Student: Which surface of the target does this binder cover? The target is an Rpn family recombination-promoting nuclease/putative transposase from Cysteiniphilum marinum, perhaps one domain of it, and the binder is an 86-residue minibinder.
Target: MTKKTKTTPDKNRSKFDEFAKFNLEKRDIAEVVLKSVLPSELIKLCDFSKMELEPTEHIDEELRKLISDVLWRVPLKDNERTLYGYYLMEHESGFKNHDLLPFRFHKYVIRIMQKHLDKGNDKLPIVVPVLLYHGATKGYPHSVSIFDCFESRELAEQYAFRDIKLIDLT
Starting binder: MDEFEEFMESFESLFESLIEGFNKFGYSVEIVKFRKEDNGFDLTVRVGDGKEFRLVLDDENADEEDYEEVLARGIFFLFYLFLELQ

Predicted complex (target, then binder):
């Protein structure tokens, strides 16, 4: 009997994305998931009772149909600072450059920070990216580190994302 | 005791939310058995026509006060269960 190799169809992966998104749009689910990846000292600073769901339609307009995401805004207890939890559901047939997923996340983080400033805030918020992987390959097979996206990890660890080099001509 | 009661209320509320998610996608899920243990729990759920799935968390290595991790593992189990039903 010749039968199609058993692979989970992309439709079934899409249904999981919809299921996960539906649940992660509920505060109680999102709170527990976020707390599971945050260090305890940061959890203590957050006021999860005031979490609010945020729109995501403009975070990645070019790849909109390939991703499912949820964004929650979490005020800190000081009523001044803000944390965002950004949840992304991903499977293997999504974005083609899977090795650059950490770079893609950094773009999303910056766009979320910009939206925060556009609301009239004058400081950047903390944004915590969370990846929910459900691909057919058991075990997530790619790095979660932005430094593995660089041509040289070692040079990036030493020189990337450091202070601006200032030459003050006054 | 108050902390145990709060855990049980949180778990029940969380599970009701997840059941609503299953129902939305065409799956009937119900609790067949739930027993809280000192360092975990024993949960059996039945899906639809009678398939039962059991989750036992008995993590002797976990901190005895980390109810948040137990709740999270329950969520991830139910996410995994949804994948299995596909």
């Amino acid at each position: 009997m010749t039968k199609k190799t058993k692979t989970t169809p992309d439709k079934n992966r899409s249904k999981f994305d919809e299921f996960a998104k539906f649940n992660l749009e509920k505060r109680d689910i999102a709170e527990v998931v976020l707390k599971s990846v945050l260090p305890s000292e940061l959890i203590k600073l957050c006021d999860f009772s005031k979490m609010e769901l945020e729109p995501t339609e403009h975070i990645d307009e070019e790849l909109r149909k390939l991703i499912s995401d949820v964004l929650w805004r979490v005020p800190l207890k000081d009523n001044e600072r803000t944390l965002y939890g950004y949840y992304l559901m991903e499977h293997e047939s999504g974005f083609k450059n899977h090795d650059l997923l950490p770079f893609r996340f950094h773009k999303y983080v910056i766009r979320i920070m910009q939206k925060h400033l556009d609301k009239g805030n004058d400081k950047l918020p903390i944004v915590v990216p969370v990846l929910l992987y459900h691909g057919a390959t058991k075990g997530y097979p790619h790095s979660v580190s932005i430094f593995d996206c660089f041509e040289s990890r070692e040079l990036a660890e030493q020189y990337a994302f450091r202070d601006i080099k200032l030459i003050d001509l006054t | 005791m108050d902390e145990f009661e709060e855990f049980m209320e949180s778990f029940e509320s969380l599970f009701e939310s997840l059941i609503e998610g299953f129902n939305k996608f065409g799956y009937s899920v119900e609790i067949v058995k739930f027993r809280k243990e000192d360092n975990g729990f024993d949960l059996t759920v039945r899906v639809g026509d009678g398939k039962e799935f059991r989750l036992v968390l008995d993590d002797e290595n976990a901190d005895e006060e980390d109810y948040e991790e137990v709740l999270a593992r329950g969520i991830f189990f139910l996410f995994y269960l949804f994948l299995e039903l596909q």

Tutor: It covers a mostly helical, greasy surface. The target's Phe16, Phe19, Ala20 and Phe22 lie on one helical stretch, and its Ile29, Val32 and Val33 on another, with Leu132 and His134 nearby. Lys15, Lys26 and Lys35 add positive charge. The binder lays two helices there: helix 1 brings Leu14, Leu18, Phe22 and Phe25, and helix 2 brings Leu71, Ile75, Phe76, Phe79, Phe82 and Leu83. Structures and outcomes alike are computed, not measured, so any effect on binding is a prediction that may be wrong. Each mutant is compared with the current lead, at first the starting design, and replaces it only if it is predicted to be better.

Student: What's a double mutation in helix 1, histidine in place of Phe22 and methionine in place of Phe25, likely to do to binding?

Tutor: Likely diminish it, and by a lot, according to the prediction. The binder's Phe22 sits against the target's Phe19, and His22 still does. Phe25 touches the target's Glu18, Phe19 and Phe22; Met25 loses Phe22. Perhaps the pocket misses the aromatic rings, but the two mutations came together, so the blame can't be divided. The starting design stays the lead.

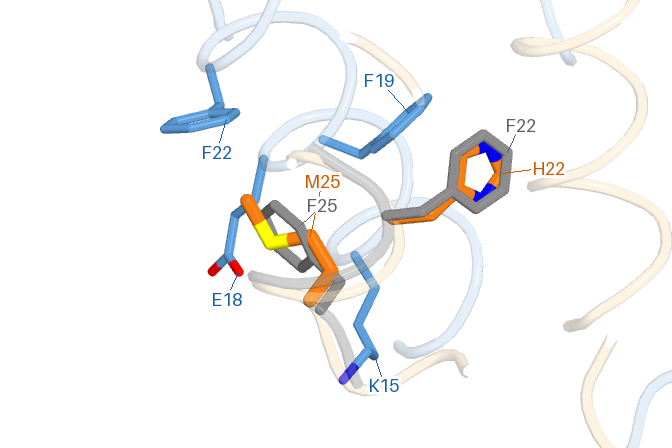
Histidine in place of Phe22 and methionine in place of Phe25, near the target's Lys15, Glu18, Phe19 and Phe22; old side chains are gray, new ones orange and target residues blue. Dashes in these pictures mark polar contacts in a single prediction; the text counts only contacts that most of the models share.

Student: True or false: leucine in place of Phe25, with methionine in place of Leu83, strengthens binding to the target.

Tutor: False; predicted binding gets much weaker. In the lead, Phe25 covers Glu18, Phe19 and Phe22 of the target, while Leu83, near the end of helix 2, rests on Phe16 and His134. For the mutant, the model gives no dependable placement of either new side chain, so the contacts can't explain the drop. The lead is unchanged.

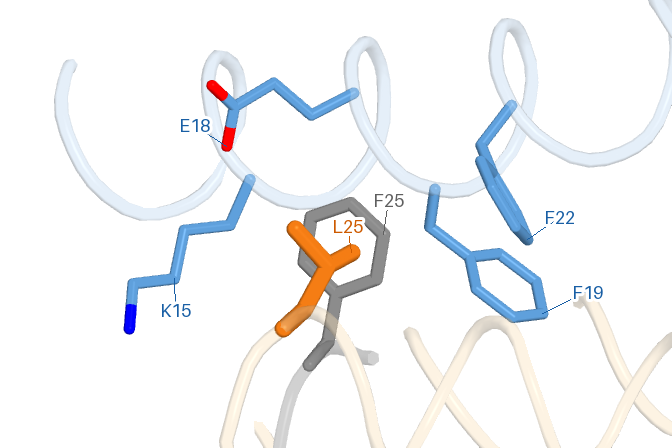
Leucine in place of Phe25, near the target's Lys15, Glu18, Phe19 and Phe22.

Student: For binding to the target, is the mutant with aspartate in place of Glu20 and tyrosine in place of Ile75 an upgrade or a downgrade?

Tutor: A large downgrade, by prediction. Asp20, in helix 1, keeps the salt bridge to the target's Lys26. In helix 2, Ile75 nestles among the target's Ile29, Val32 and Val33, and Tyr75 loses Val33. A bulky, partly polar tyrosine may suit that greasy spot poorly, though the pairing leaves this unproven. The lead stays.

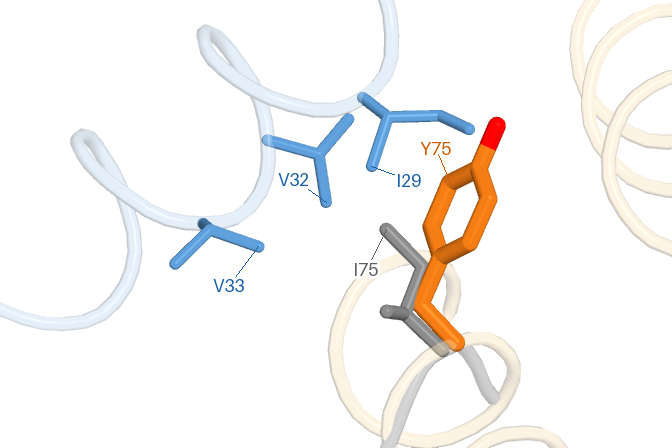
Tyrosine in place of Ile75, near the target's Ile29, Val32 and Val33.

Student: True or false: with aspartate in place of Gly48 and asparagine in place of Glu68, the binder no longer binds the target as well as the current lead.

Tutor: False; it is predicted to bind better now. Position 48 is in a loop and has no steady target contact before or after. In helix 2, Glu68 forms a salt bridge with the target's Lys35. Asn68 gives that up, but its side chain hydrogen-bonds to the backbone of Val32 and packs against Val32 and Lys35. That broader contact may be the benefit, although Asp48 can't be ruled out as a contributor. Both mutations carry forward.

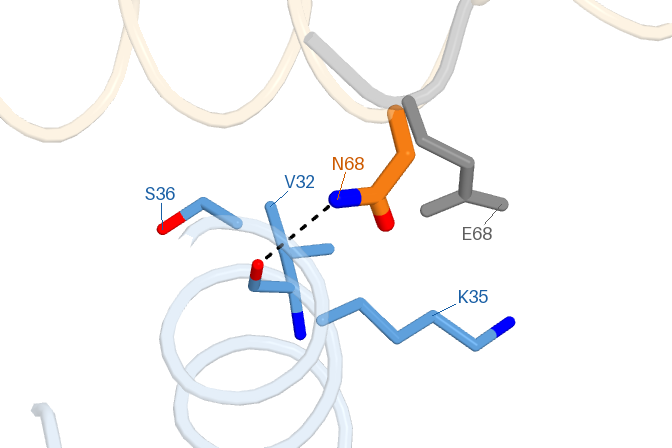
Asparagine in place of Glu68, near the target's Val32, Lys35 and Ser36.

Student: Does putting arginine in place of Leu18 and asparagine in place of Gly21 do anything to binding at all?

Tutor: Not really; the prediction is neutral. Both sit in helix 1. Leu18 packs on the target's Asn23 and Ile29, whereas Arg18 keeps Ile29, adds Lys26 and forms a salt bridge with Asp28. Asn21 rests on Phe22, which Gly21 only grazes. Against that, Glu20 loses its salt bridge to Lys26 and Ser17 its backbone hydrogen bond to the same residue. Gains and losses may roughly cancel. The lead stays.

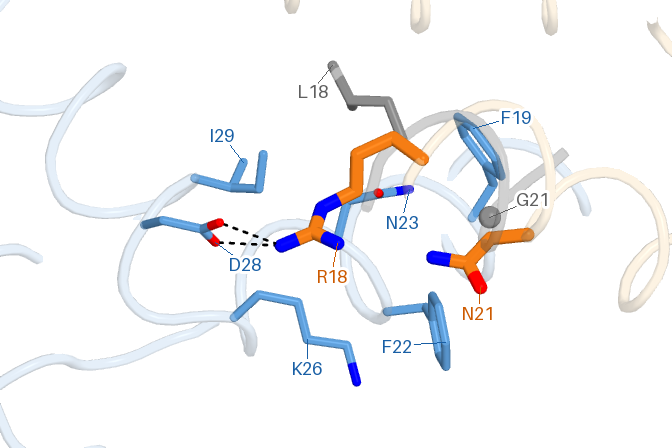
Arginine in place of Leu18 and asparagine in place of Gly21, near the target's Phe19, Phe22, Asn23, Lys26, Asp28 and Ile29.

Student: Is binding impaired by asparagine in place of Phe25 together with tyrosine in place of Phe79?

Tutor: Yes, badly impaired, the model predicts. Phe79 is a centerpiece of helix 2, touching the target's Phe16, Phe19, Ala20, Asn23 and Leu132. Neither new side chain gets a trustworthy position, so there are no new contacts to read. Both mutations add polarity to a greasy region, which is a plausible cause, but not one that can be assigned to either position. The lead holds.

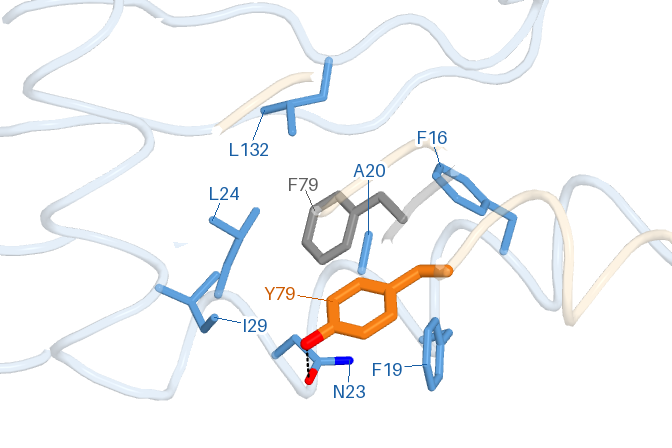
Tyrosine in place of Phe79, near the target's Phe16, Phe19, Ala20, Asn23, Leu24, Ile29 and Leu132.

Student: What's serine in place of Asn68, plus tyrosine in place of Leu71, likely to do to binding?

Tutor: Likely diminish it, by prediction. Ser68 still packs on the target's Lys35 but loses both the packing on Val32 and the hydrogen bond to its backbone. Tyr71 stays on Val32, just as Leu71 does. The shorter serine probably reaches less of the target, though Tyr71 may share the blame. Asn68 and Leu71 remain in the lead.

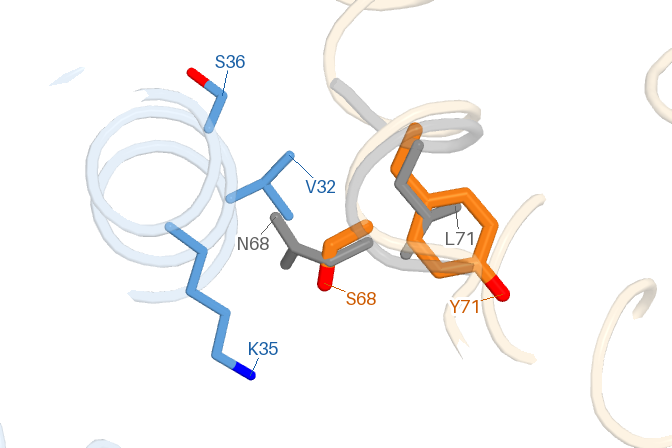
Serine in place of Asn68 and tyrosine in place of Leu71, near the target's Val32, Lys35 and Ser36.

Student: True or false: isoleucine in place of both Gly40 and Leu83 strengthens binding to the target.

Tutor: True, predicted binding improves. Residue 40 lies on a strand of the binder, without steady target contact in either version. Ile83 keeps Leu83's packing on the target's Phe16 but drops His134. The contacts therefore don't explain the gain, and neither mutation can claim it alone. Both join the lead.

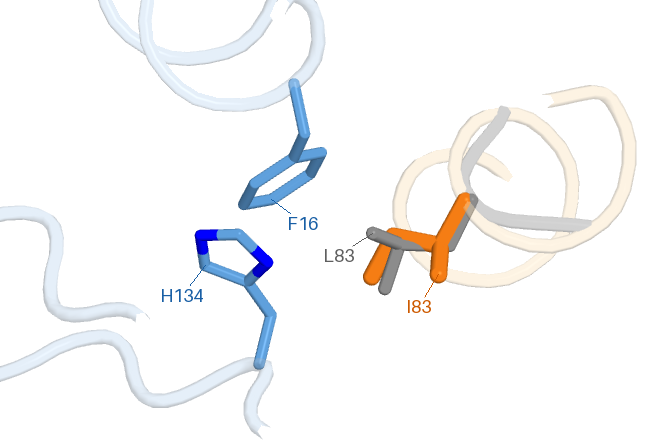
Isoleucine in place of Leu83, near the target's Phe16 and His134.

Student: For binding to the target, is the mutant with isoleucine in place of Phe22 and glutamate in place of Ile83 an upgrade or a downgrade?

Tutor: A downgrade, the prediction says. Ile22 still packs on the target's Phe19. Glu83 leaves Phe16 for His134, packing there and hydrogen-bonding to it and to the backbone of Gly135. Swapping greasy contact for polar contact may be a poor trade here, but the change at position 22 clouds the verdict. The lead stands.

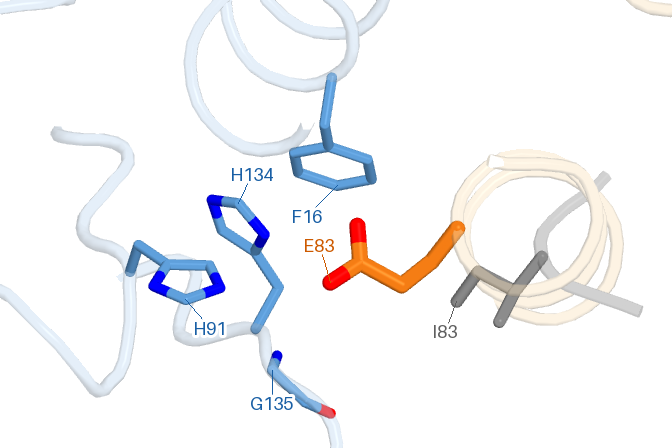
Glutamate in place of Ile83, near the target's Phe16, His91, His134 and Gly135.

Student: True or false: with glutamine in place of Phe25 and leucine in place of Phe79, the binder no longer binds the target as well as the current lead.

Tutor: True, it is predicted to bind far less well. In the lead, Phe25 packs on the target's Glu18 and Phe19, and Phe79 on Phe16, Phe19, Ala20, Asn23 and Leu132. The mutant's side chains have no reliable modelled placement at either position, so how those contacts change is unknown. Nor can the two mutations be separated. The lead keeps both phenylalanines.

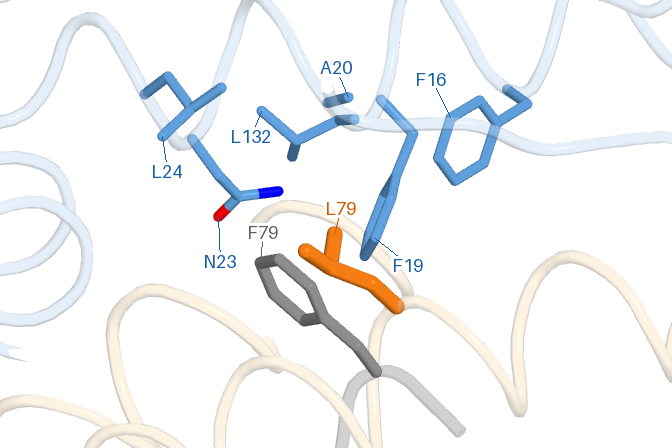
Leucine in place of Phe79, near the target's Phe16, Phe19, Ala20, Asn23, Leu24 and Leu132.

Student: Does lysine in place of Glu20, along with phenylalanine in place of Tyr80, do anything to binding at all?

Tutor: Not really; it's predicted to be neutral. Glu20 packs on the target's Phe22 and forms a salt bridge with Lys26. Lys20 only brushes those two residues, since its positive charge can't pair with another lysine. Position 80, in helix 2, has no steady target contact either way. The salt bridge seems to contribute little to the predicted binding. The lead doesn't change.

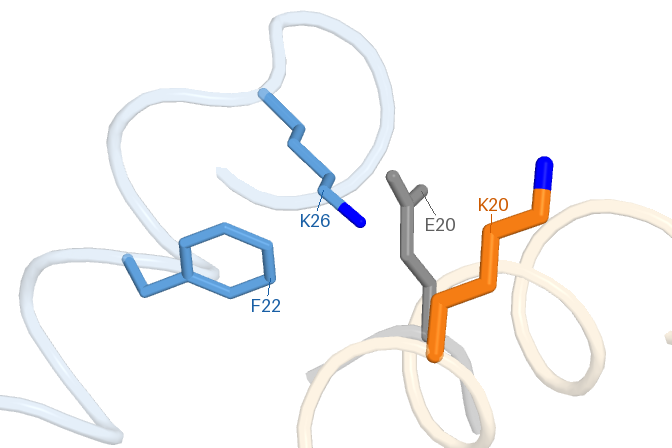
Lysine in place of Glu20, near the target's Phe22 and Lys26.

Student: Is binding impaired by aspartate in place of Ser17 and leucine in place of Phe82?

Tutor: Yes, severely, in the prediction. Ser17, in helix 1, hydrogen-bonds to the target's Asp28 and, through its backbone, to Lys26. Asp17 packs on Lys26 but loses both bonds and sits near Asp28, where like charges probably repel. In helix 2, Phe82 covers Lys15, Phe16 and Phe19; Leu82 keeps only Phe19. Either change could be responsible. The lead remains.

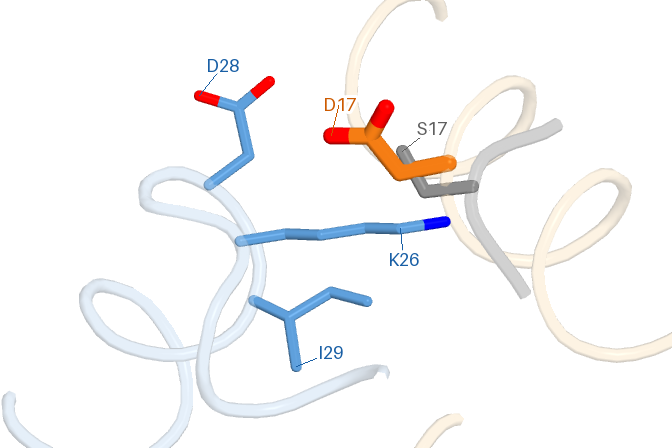
Aspartate in place of Ser17, near the target's Lys26, Asp28 and Ile29.

Student: What's leucine in place of Phe22, with asparagine in place of Phe76, likely to do to binding?

Tutor: Likely diminish it, by the model's estimate. Leu22 still packs on the target's Phe19. In helix 2, Phe76 packs on Val33, and Asn76 makes no steady contact at all. A polar side chain is probably a weak match for valine, but the loss can't be pinned on position 76 alone. The lead keeps both phenylalanines.

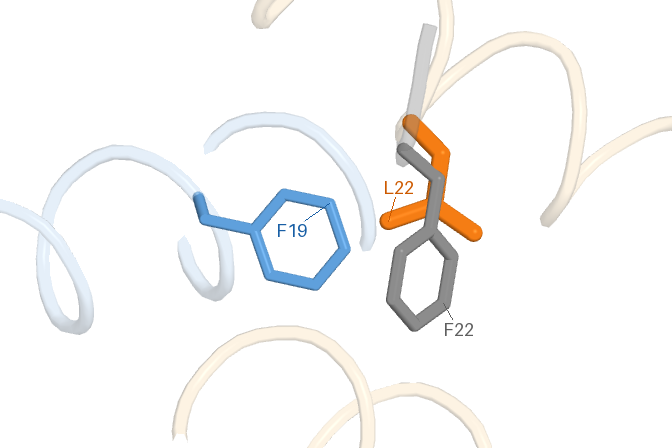
Leucine in place of Phe22, near the target's Phe19.

Student: True or false: glutamate in place of Tyr80 and asparagine in place of Gln86 strengthens binding to the target.

Tutor: False; predicted binding is essentially unchanged. Residue 80 again has no steady contact before or after. Gln86, at the binder's tail end, just grazes the target's Lys15, while Asn86 packs on Asn12 and makes a backbone hydrogen bond to it. Ser17 loses its hydrogen bond to Asp28, which may offset that gain. The lead stays.

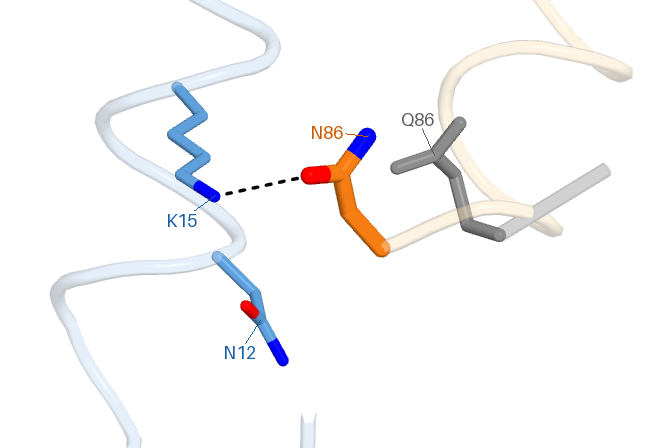
Asparagine in place of Gln86, near the target's Asn12 and Lys15.

Student: For binding to the target, is the mutant with isoleucine in place of Glu20 and histidine in place of Lys24 an upgrade or a downgrade?

Tutor: Neither; it's predicted to be a sideways move. Both helix 1 positions pack on the target's Phe22 before and after. Ile20 can't form the salt bridge to Lys26, yet the prediction hardly shifts, perhaps because the packing survives. The lead is retained.

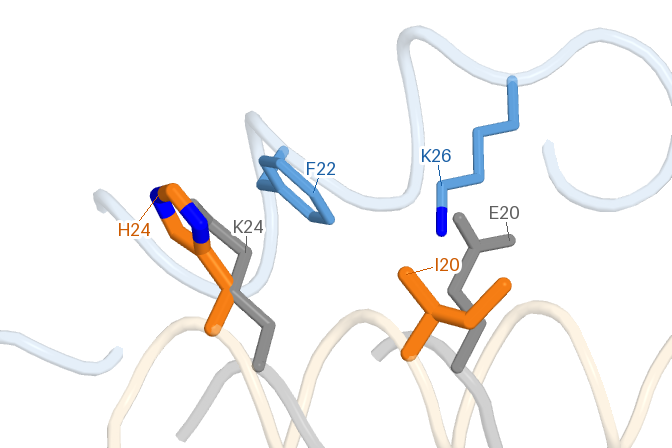
Isoleucine in place of Glu20 and histidine in place of Lys24, near the target's Phe22 and Lys26.

Student: True or false: with alanine in place of Ser13 and valine in place of Ile83, the binder no longer binds the target as well as the current lead.

Tutor: False; it's predicted to bind just as well. Ser13, in helix 1, only skims the target's Asp28, and Ala13 has no steady contact. Val83 stays on Phe16, as Ile83 does, presumably because both are compact and greasy. With no gain, the lead stays put.

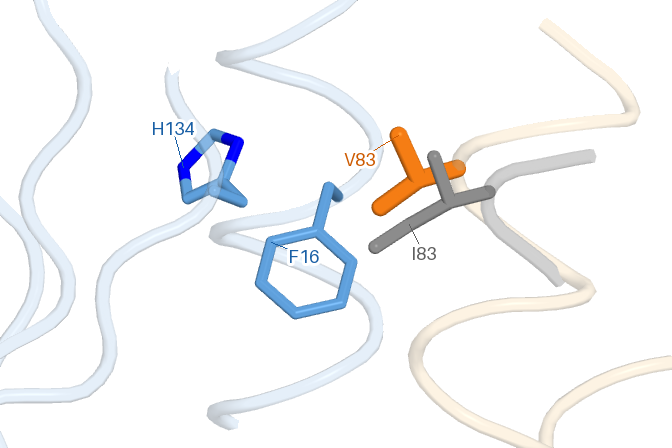
Valine in place of Ile83, near the target's Phe16 and His134.

Student: So which design comes out on top?

Tutor: The one carrying Ile40, Asp48, Asn68 and Ile83, predicted to bind better than the starting design.
Final binder: MDEFEEFMESFESLFESLIEGFNKFGYSVEIVKFRKEDNIFDLTVRVDDGKEFRLVLDDENADEEDYNEVLARGIFFLFYLFIELQ

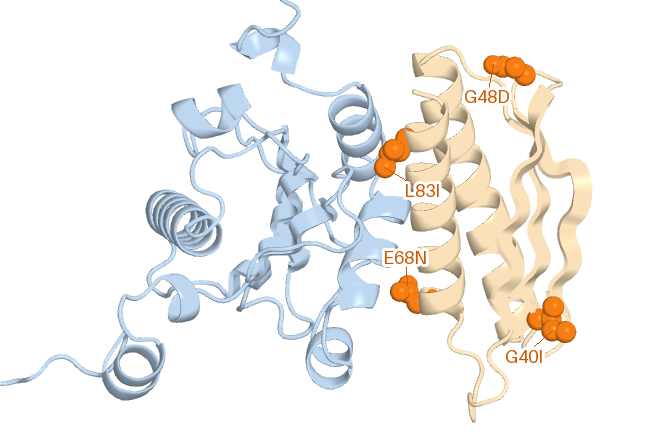
The whole final complex, with the target pale blue, the binder pale orange and the side chains that differ from the start shown as orange spheres.

Student: What does this target want from a binder, then?

Tutor: The predictions favor a greasy, largely aromatic core. Keep phenylalanine at 25 and 79, against the target's Phe19 and its neighbors: every mutant that changes either is predicted to be far worse, though always with a second mutation alongside. Phenylalanine also looks the safer choice at 22, 76 and 82, and isoleucine at 75, with the same doubt about paired changes. At 83, facing Phe16, isoleucine or valine does well, while glutamate appears in a weaker mutant.

At 68, the predictions favor asparagine, which reaches both Val32 and Lys35; glutamate and serine appear in weaker designs. The rim is more forgiving. Position 20 tolerates lysine or isoleucine, so its salt bridge to Lys26 looks dispensable, and arginine at 18 is accepted alongside Asn21. Avoid putting polar side chains into the greasy core, and be wary of a negative charge at 17, close to the target's Asp28.